# Reading an antibody interface with the head vertex assembly chaperone

The starting design is an antibody Fv that sits against the head vertex assembly chaperone mainly through its heavy-chain loops. All structures and binding effects here come from computation, not measurement.

Target: MVMKSSEIHKKITEKREALIQNALNFVYEYLLKKTNDYNVTVSIPNEIIPSEIRSELVERLVKDGYGVSWSKSNDMYSSYSRLVVVINE

Starting design: VH: EVQLVQSGAEVKKPGESLKISCKGSGYTFTYYLLGWVRQMPGEGLEWLGIISPAESKTKYSPSFQGQVTISVDKSINTAYLHWSSLKASDTAMYFCARIELEADPNDTPTVYFDPWGQGTLVTVSS VL: EIQMTQSPSTLSASVGDRVTITCRASQSISYSLAWYQQKPGKAPKLLIYKASTLESGVPSRFSASGSGTEFTLTISGLQPDDFATYYCQQSSGSSIAFGQGTKVEIK

This is the structural model for those sequences.
Amino acid sequence: MVMKSSEIHKKITEKREALIQNALNFVYEYLLKKTNDYNVTVSIPNEIIPSEIRSELVERLVKDGYGVSWSKSNDMYSSYSRLVVVINE
Amino acid sequence: EVQLVQSGAEVKKPGESLKISCKGSGYTFTYYLLGWVRQMPGEGLEWLGIISPAESKTKYSPSFQGQVTISVDKSINTAYLHWSSLKASDTAMYFCARIELEADPNDTPTVYFDPWGQGTLVTVSS
Amino acid sequence: EIQMTQSPSTLSASVGDRVTITCRASQSISYSLAWYQQKPGKAPKLLIYKASTLESGVPSRFSASGSGTEFTLTISGLQPDDFATYYCQQSSGSSIAFGQGTKVEIK
Repeated sequence: MVMKSSEIHKKITEKREALIQNALNFVYEYLLKKTNDYNVTVSIPNEIIPSEIRSELVERLVKDGYGVSWSKSNDMYSSYSRLVVVINE
Repeated sequence: EVQLVQSGAEVKKPGESLKISCKGSGYTFTYYLLGWVRQMPGEGLEWLGIISPAESKTKYSPSFQGQVTISVDKSINTAYLHWSSLKASDTAMYFCARIELEADPNDTPTVYFDPWGQGTLVTVSS
Repeated sequence: EIQMTQSPSTLSASVGDRVTITCRASQSISYSLAWYQQKPGKAPKLLIYKASTLESGVPSRFSASGSGTEFTLTISGLQPDDFATYYCQQSSGSSIAFGQGTKVEIK
């Protein structure tokens, strides 16, 4: 099977967008279940935020008005990364 | 709806083996930790241990290390608590619970249990 | 190992009362404390997490405060549904521990 460079580029772009959207949906669903908390730490499974999308995930949340930073953690819960999300008016 | 449904009550004799189950639904099972909690008759709550279903990685309470085995079958979204040889002192209510994992305002890791299974009563008597 | 001590062990109250339950840790646990309500024969229910944050669906008559080693749960305007046993739970460090429980009974 032979694929043109432009087709491979398009498929990579589509795959990256799907990963980012899945991570955003996880974050949004997590935030919405916390109806009394506007400063939420989201524990995101590392399997849904591979390293190549982490910067763009933060950029999109910041662009959409959230305050965002990664929490540093070194405990037994190494399967997760903790994203601190501030929900602004 | 997120639910944890546990296996039914058990009546056993000392020395018998037992495996009780906790089935999760309404969420992606491998995305959350799951824990087991014991409540002896008329007493408070004691955590037994936690498991990461994604990694099958466990952490036990020091008081229960080596006394029970926690495991998971992620193909059927089910966690297990297993005794190879029951004792009368194992008589208790056993709960499973999904674990929320967060950091507090000082970036200190914190866990809390939500939701809980309905409980499994285990009675061990001669 | 961190010890959690609740007081009082039993509390008698009437509908409409304001009740306060205290939980003390043997060493600082920052804000890593949750409160649960349990009725006989039922699983515990999460009320409060991160010391003071009210879980979704929990009535606003429940509130909590504290940090470090001393924490309180307050029920303002006690209702019939609130007669139950309450537990605090810490998870700071590498272990998890519950307080021994506080039973809130009808006076």

Antibody residues carry H: (heavy) or L: (light) and are numbered sequentially along each chain; target residues have no prefix. CDR-H3 hydrogen-bonds to strand residues Thr41 and Ser43 and forms salt bridges with Lys33 and Lys34. Heavy-chain leucines lean on Tyr77 and Tyr80, while CDR-L2 meets the loop around Asp37.

## H:aspartate 107 to lysine, L:threonine 53 to phenylalanine

H:Asp107 hydrogen-bonds to Ser71 and the Lys72 backbone, and L:Thr53 rests against Asp37. Predicted binding with these substitutions worsens sharply, so the starting design stays.

No reliable pose emerges. Lysine's side chain cannot accept hydrogen bonds as aspartate's does, a plausible cause, though either substitution could contribute.

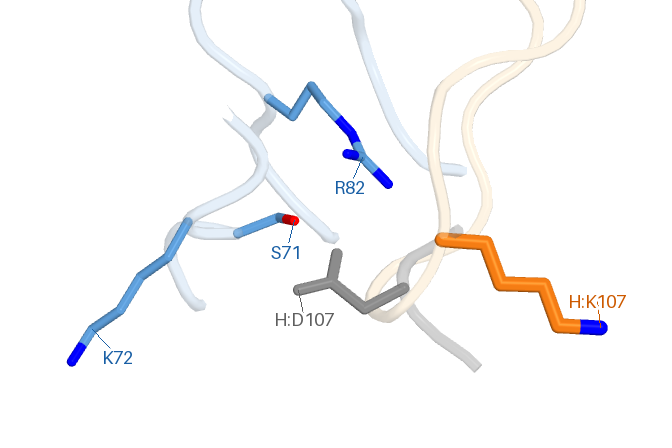
H:aspartate 107 to lysine, with the old side chain gray, the new one orange, and target residues Ser71, Lys72 and Arg82 blue. Throughout, dashed lines are the polar contacts of just the one model drawn; some don't hold up in repeat predictions, and the text doesn't count them.

## H:aspartate 104 to glutamate, H:asparagine 106 to glycine

Neither original CDR-H3 residue touches the target consistently. As a result of the pair, computed affinity decreases steeply, and both are dropped.

The complex has no dependable arrangement, and direct contacts don't explain why. Perhaps these residues shape the loop, which glycine could loosen.

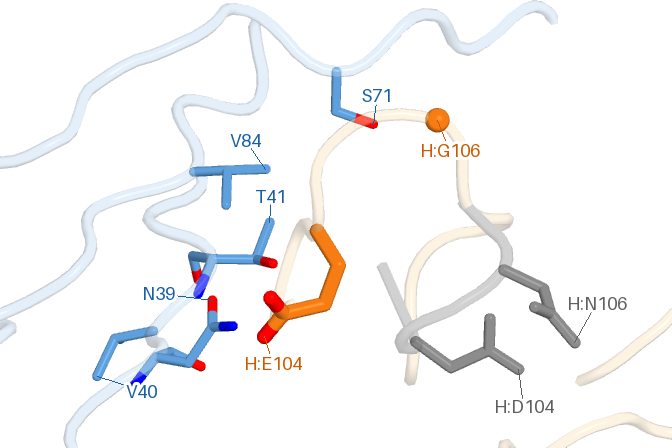
H:aspartate 104 to glutamate and H:asparagine 106 to glycine, overlaid on the earlier pose with Asn39, Thr41 and Ser71.

## H:alanine 103 to serine, H:proline 105 to aspartate

H:Ala103 hydrogen-bonds to Thr41 through its backbone, while H:Pro105 has no regular partner. This candidate's affinity is expected to rise above the running best, and both substitutions carry forward.

H:Ser103 keeps the backbone bond and adds hydrogen bonds to Ser71 and Arg82; H:Asp105 finds no lasting contact. The new hydroxyl is the likelier contributor, apparently helping to offset H:Glu100's lost salt bridge with Lys33.

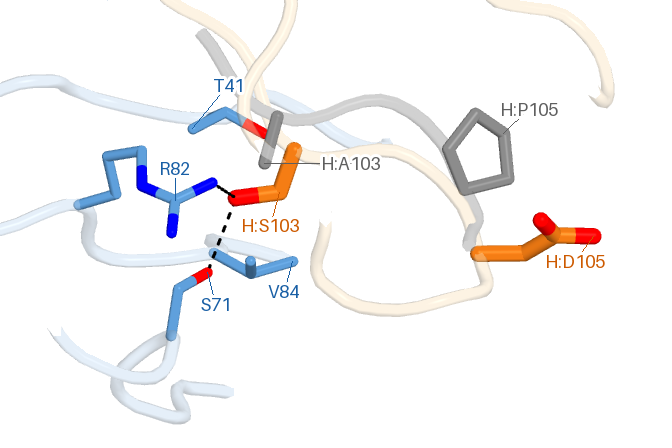
H:alanine 103 to serine and H:proline 105 to aspartate, with Thr41, Ser71 and Arg82.

## H:proline 53 to glutamate, H:leucine 101 to phenylalanine

H:Pro53 grazes Tyr80. H:Leu101 nestles among Ser43, Tyr77, Tyr80 and Arg82, with a backbone hydrogen bond to Ser43. The candidate gives a predicted affinity loss and is set aside.

H:Glu53 makes no persistent contact. H:Phe101 keeps leucine's neighbors but loses the hydrogen bond, suggesting that the larger ring displaces the backbone.

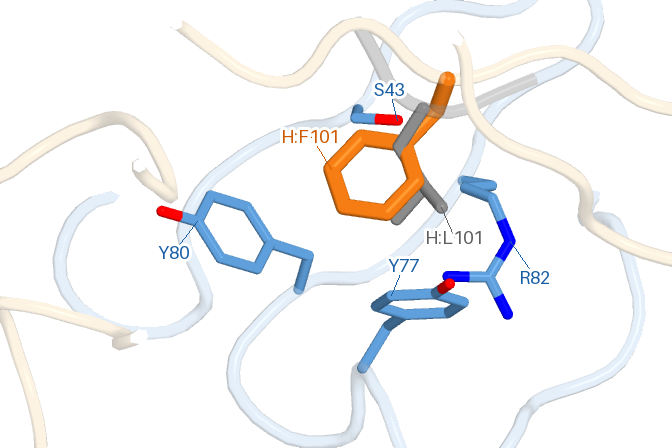
H:leucine 101 to phenylalanine, with Ser43, Tyr77, Tyr80 and Arg82.

## H:lysine 57 to serine, L:serine 94 to tryptophan

H:Lys57 hydrogen-bonds to Ser78 and the Asp75 backbone, and L:Ser94 brushes Met76. Modelled binding with this pair worsens greatly, and neither is kept.

The pose becomes uncertain. Serine may be too short to reach this target loop, while tryptophan may crowd it.

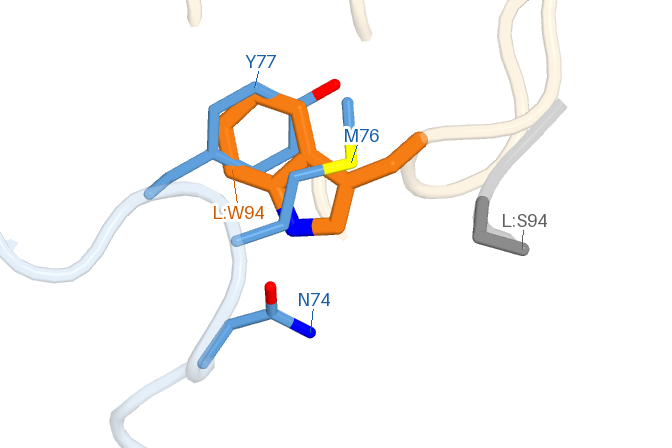
L:serine 94 to tryptophan, overlaid on the earlier pose with Asn74, Met76 and Tyr77.

## H:proline 109 to leucine

H:Pro109, in CDR-H3, lies against Asn74, Tyr77 and Arg82. As a result of the substitution, predicted affinity decreases, so proline stays.

Leucine retains Tyr77 and Arg82 but loses Asn74, and H:Lys57's bond to Asp75 disappears. Proline's rigid ring probably holds a loop shape that supports surrounding contacts.

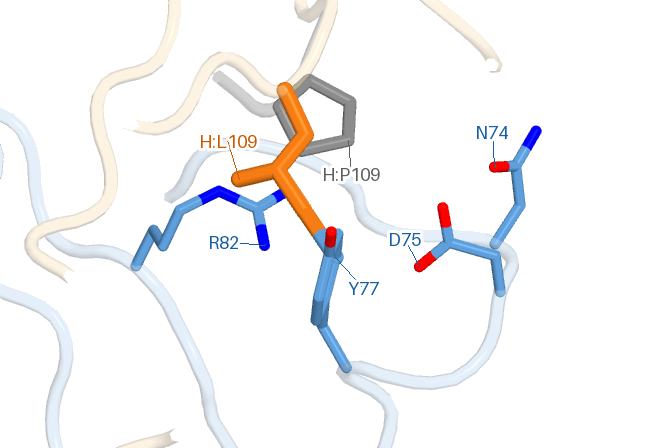
H:proline 109 to leucine, with Asn74, Asp75, Tyr77 and Arg82.

## H:proline 109 to histidine

The same proline, beside Asn74, Tyr77 and Arg82, now becomes a polar aromatic residue. This candidate's computed affinity sinks far below the running best, and it is discarded.

The antibody cannot be placed with confidence. Like leucine, histidine removes the backbone constraint, and its ring may fit this spot even less well.

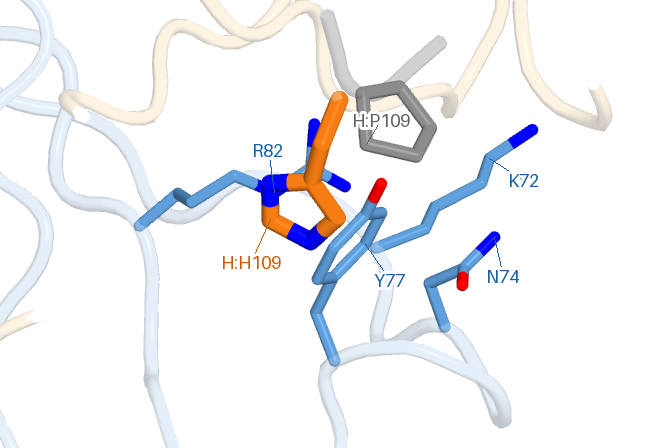
H:proline 109 to histidine, overlaid on the earlier pose with Asn74, Tyr77 and Arg82.

## H:leucine 33 to phenylalanine, H:serine 52 to tyrosine

H:Leu33 in CDR-H1 presses against Tyr77 and Tyr80, its backbone bonding to the latter. H:Ser52 in CDR-H2 hydrogen-bonds to Ser79. The pair brings a large predicted affinity loss and is rejected.

No clear binding geometry results. Adding two rings near the target's tyrosines may overfill the space, though neither can be blamed individually.

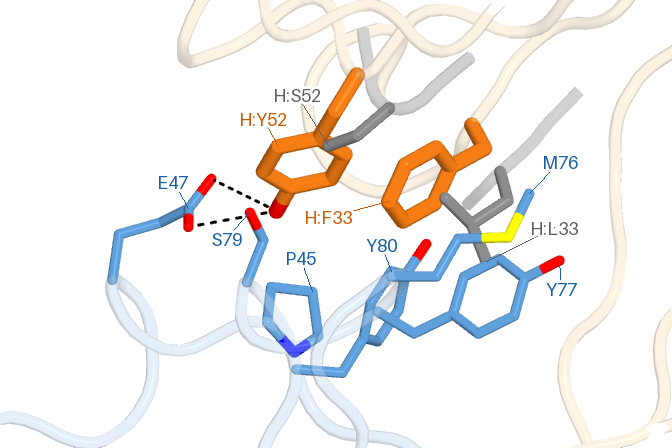
H:leucine 33 to phenylalanine and H:serine 52 to tyrosine, with Tyr77, Ser79 and Tyr80.

## H:serine 103 to alanine, L:serine 94 to glutamate

H:Ser103 bonds to Thr41, Ser71 and Arg82, while L:Ser94 just reaches Met76. Predicted binding with these substitutions worsens, so both serines remain.

H:Ala103 merely rests on Thr41, and L:Glu94 settles against Met76. The lost hydrogen bonds support a role for the H:Ser103 hydroxyl, although the accompanying glutamate prevents a clean test.

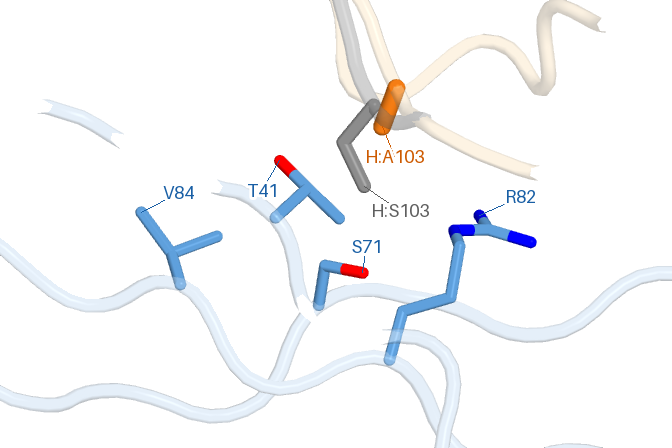
H:serine 103 to alanine, with Thr41, Ser71 and Arg82.

## H:alanine 54 to leucine

H:Ala54 in CDR-H2 makes glancing contact with Glu47. After the substitution, computed affinity holds about level, and alanine is retained.

Leucine only skims Glu47, Ser79 and Tyr80, while H:Ser52 loses its bond to Ser79. The extra bulk seems to bury too little surface to help.

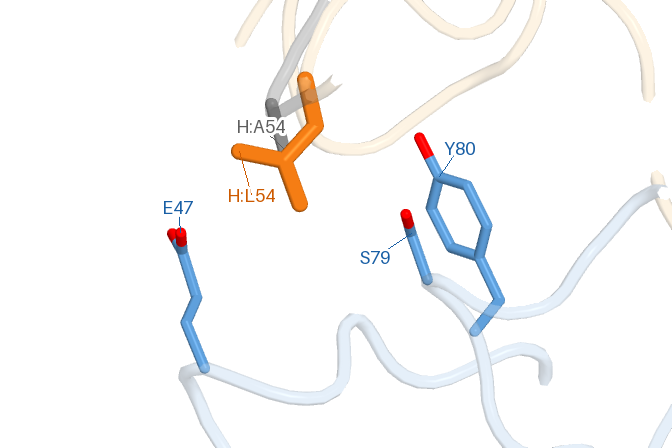
H:alanine 54 to leucine, with Glu47, Ser79 and Tyr80.

## H:serine 52 to phenylalanine, L:threonine 53 to phenylalanine

H:Ser52 hydrogen-bonds to Ser79, and L:Thr53 contacts Asn36 and Asp37. This candidate's affinity is predicted to rise above the running best, and both substitutions are adopted.

H:Phe52 trades the hydrogen bond for packing against Tyr77 and Tyr80, while L:Phe53 lies against Asp37. Aromatic packing plausibly drives the gain, but the substitutions are not separated. The earlier loss with tyrosine at heavy position 52 may therefore reflect its hydroxyl or its partner, H:Phe33.

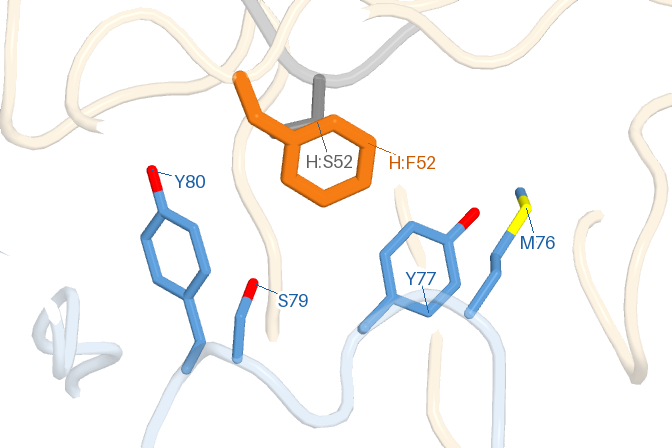
H:serine 52 to phenylalanine, with Tyr77, Ser79 and Tyr80.

## H:glutamate 102 to aspartate, H:serine 103 to asparagine

H:Glu102 forms a salt bridge with Lys34, hydrogen-bonds to Tyr30 and touches Thr41. H:Ser103 bonds to Thr41, Ser71 and Arg82. The candidate shows a severe predicted affinity loss and goes no further.

Its pose is unresolved. Aspartate keeps the charge but shortens the reach, and asparagine is bulkier than serine, so this polar network may depend on exact side-chain lengths.

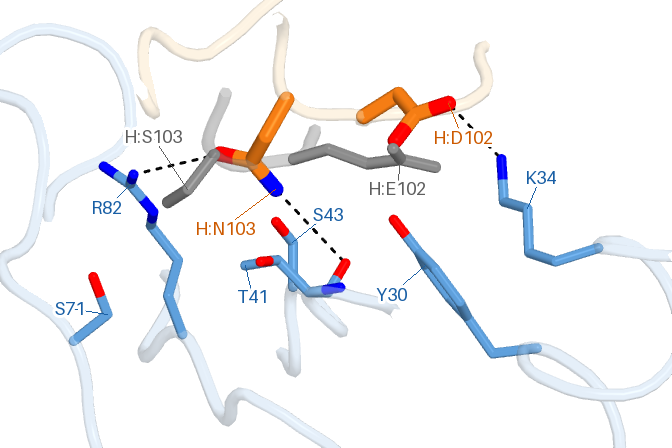
H:glutamate 102 to aspartate and H:serine 103 to asparagine, with Tyr30, Lys34, Thr41, Ser71 and Arg82.

## H:leucine 101 to aspartate, L:serine 94 to aspartate

H:Leu101 sits among Ser43, Tyr77, Tyr80 and Arg82, and L:Ser94 lightly touches Met76. Computed binding with the two aspartates worsens drastically, and neither is retained.

There is no trustworthy pose to inspect. Burying a charge against the tyrosines is probably costly even with Arg82 nearby, though the light-chain substitution may also matter.

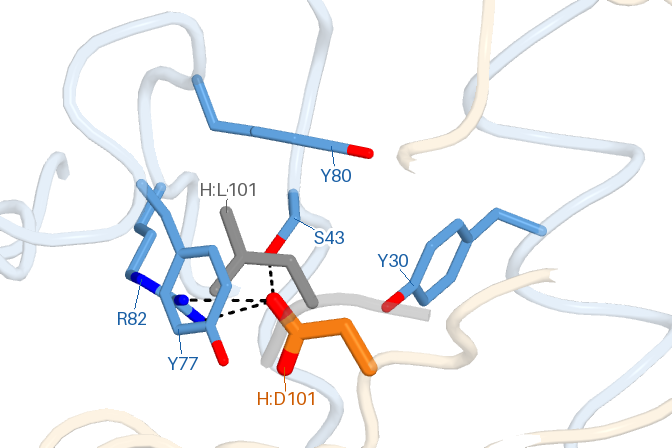
H:leucine 101 to aspartate, with Ser43, Tyr77, Tyr80 and Arg82.

## L:leucine 54 to tryptophan

L:Leu54 in CDR-L2 has only marginal contact with Asn36. As a result of this substitution, predicted affinity increases, making the candidate the running best.

Tryptophan also just grazes Asn36, so the contacts don't explain the gain. An indirect effect on the loop's shape is possible.

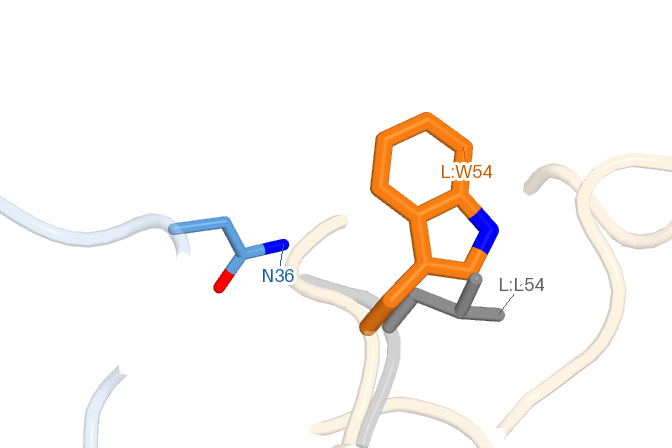
L:leucine 54 to tryptophan, with Asn36.

## H:leucine 101 to phenylalanine

This time H:Leu101, with its backbone bond to Ser43 and packing against Tyr77, Tyr80 and Arg82, changes alone. The candidate's modelled affinity falls far below the running best, so leucine stays.

H:Phe101 still meets the tyrosines but loses Arg82, and its backbone bonds to Tyr30 instead of Ser43. Both candidates with this ring lose the Ser43 bond, suggesting that it pushes CDR-H3 out of position.

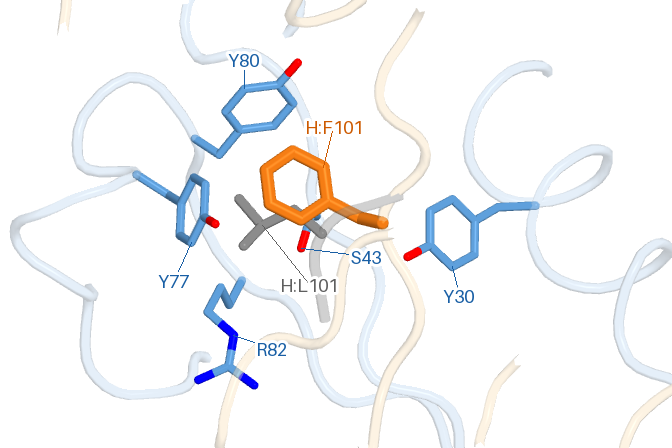
H:leucine 101 to phenylalanine, with Tyr30, Ser43, Tyr77, Tyr80 and Arg82.

## H:aspartate 107 to serine, L:serine 91 to valine

H:Asp107 touches and hydrogen-bonds to Ser71, while L:Ser91 in CDR-L3 brushes Tyr77. The pair yields a large predicted affinity loss and is left behind.

No convincing pose is found. Both candidates that replace H:Asp107 fare badly, hinting that its carboxylate matters, but each carries a second substitution.

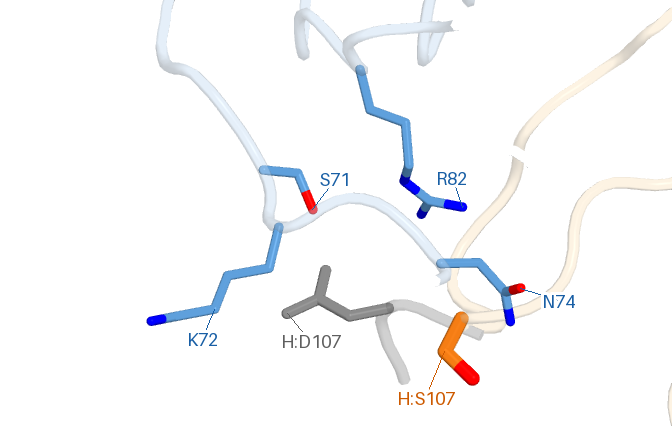
H:aspartate 107 to serine, with Ser71, Lys72, Asn74 and Arg82.

## What this target wants from a binder

The best design overall combines H:Phe52, H:Ser103, H:Asp105, L:Phe53 and L:Trp54. It has a confidently modelled interface and is predicted to bind far better than the start.

Final design: VH: EVQLVQSGAEVKKPGESLKISCKGSGYTFTYYLLGWVRQMPGEGLEWLGIIFPAESKTKYSPSFQGQVTISVDKSINTAYLHWSSLKASDTAMYFCARIELESDDNDTPTVYFDPWGQGTLVTVSS VL: EIQMTQSPSTLSASVGDRVTITCRASQSISYSLAWYQQKPGKAPKLLIYKASFWESGVPSRFSASGSGTEFTLTISGLQPDDFATYYCQQSSGSSIAFGQGTKVEIK

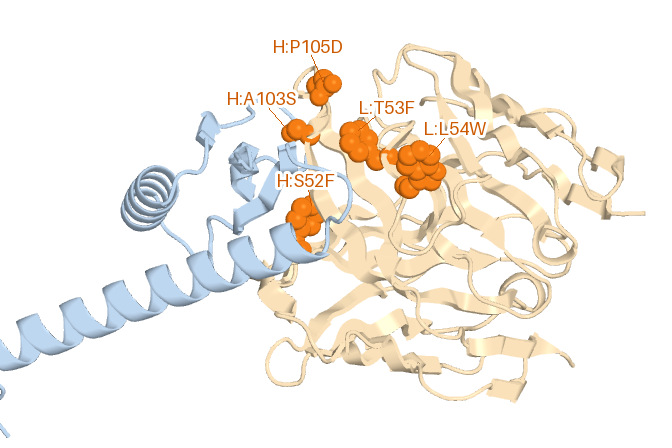
The whole final complex, with the target pale blue, the antibody pale orange, and side chains that differ from the start as orange spheres.

The predictions favor nonpolar packing around Tyr77 and Tyr80, supplied by H:Leu33, H:Phe52, H:Leu101 and H:Val111. Nearby, the aromatic H:Tyr31 and H:Tyr32 cover the helix bearing Phe26 and Tyr30.

They also favor a closely fitted polar network: glutamates at heavy positions 100 and 102 for Tyr30 and the Lys33–Lys34 pair, a small hydroxyl at 103 for Ser71 and Arg82, and aspartate at 107 for Ser71. On the light chain, L:Lys50 pairs with Asp37, and tryptophan is preferred to leucine at 54 for unclear reasons.

The clearest things to avoid, each tested alone, are enlarging H:Leu101 to phenylalanine and replacing H:Pro109. Paired substitutions also caution against putting a charge at heavy position 101, resizing H:Glu102 and H:Ser103, or removing H:Asp107. Even CDR-H3 residues with no steady target contact deserve care, since predicted binding can depend on them too.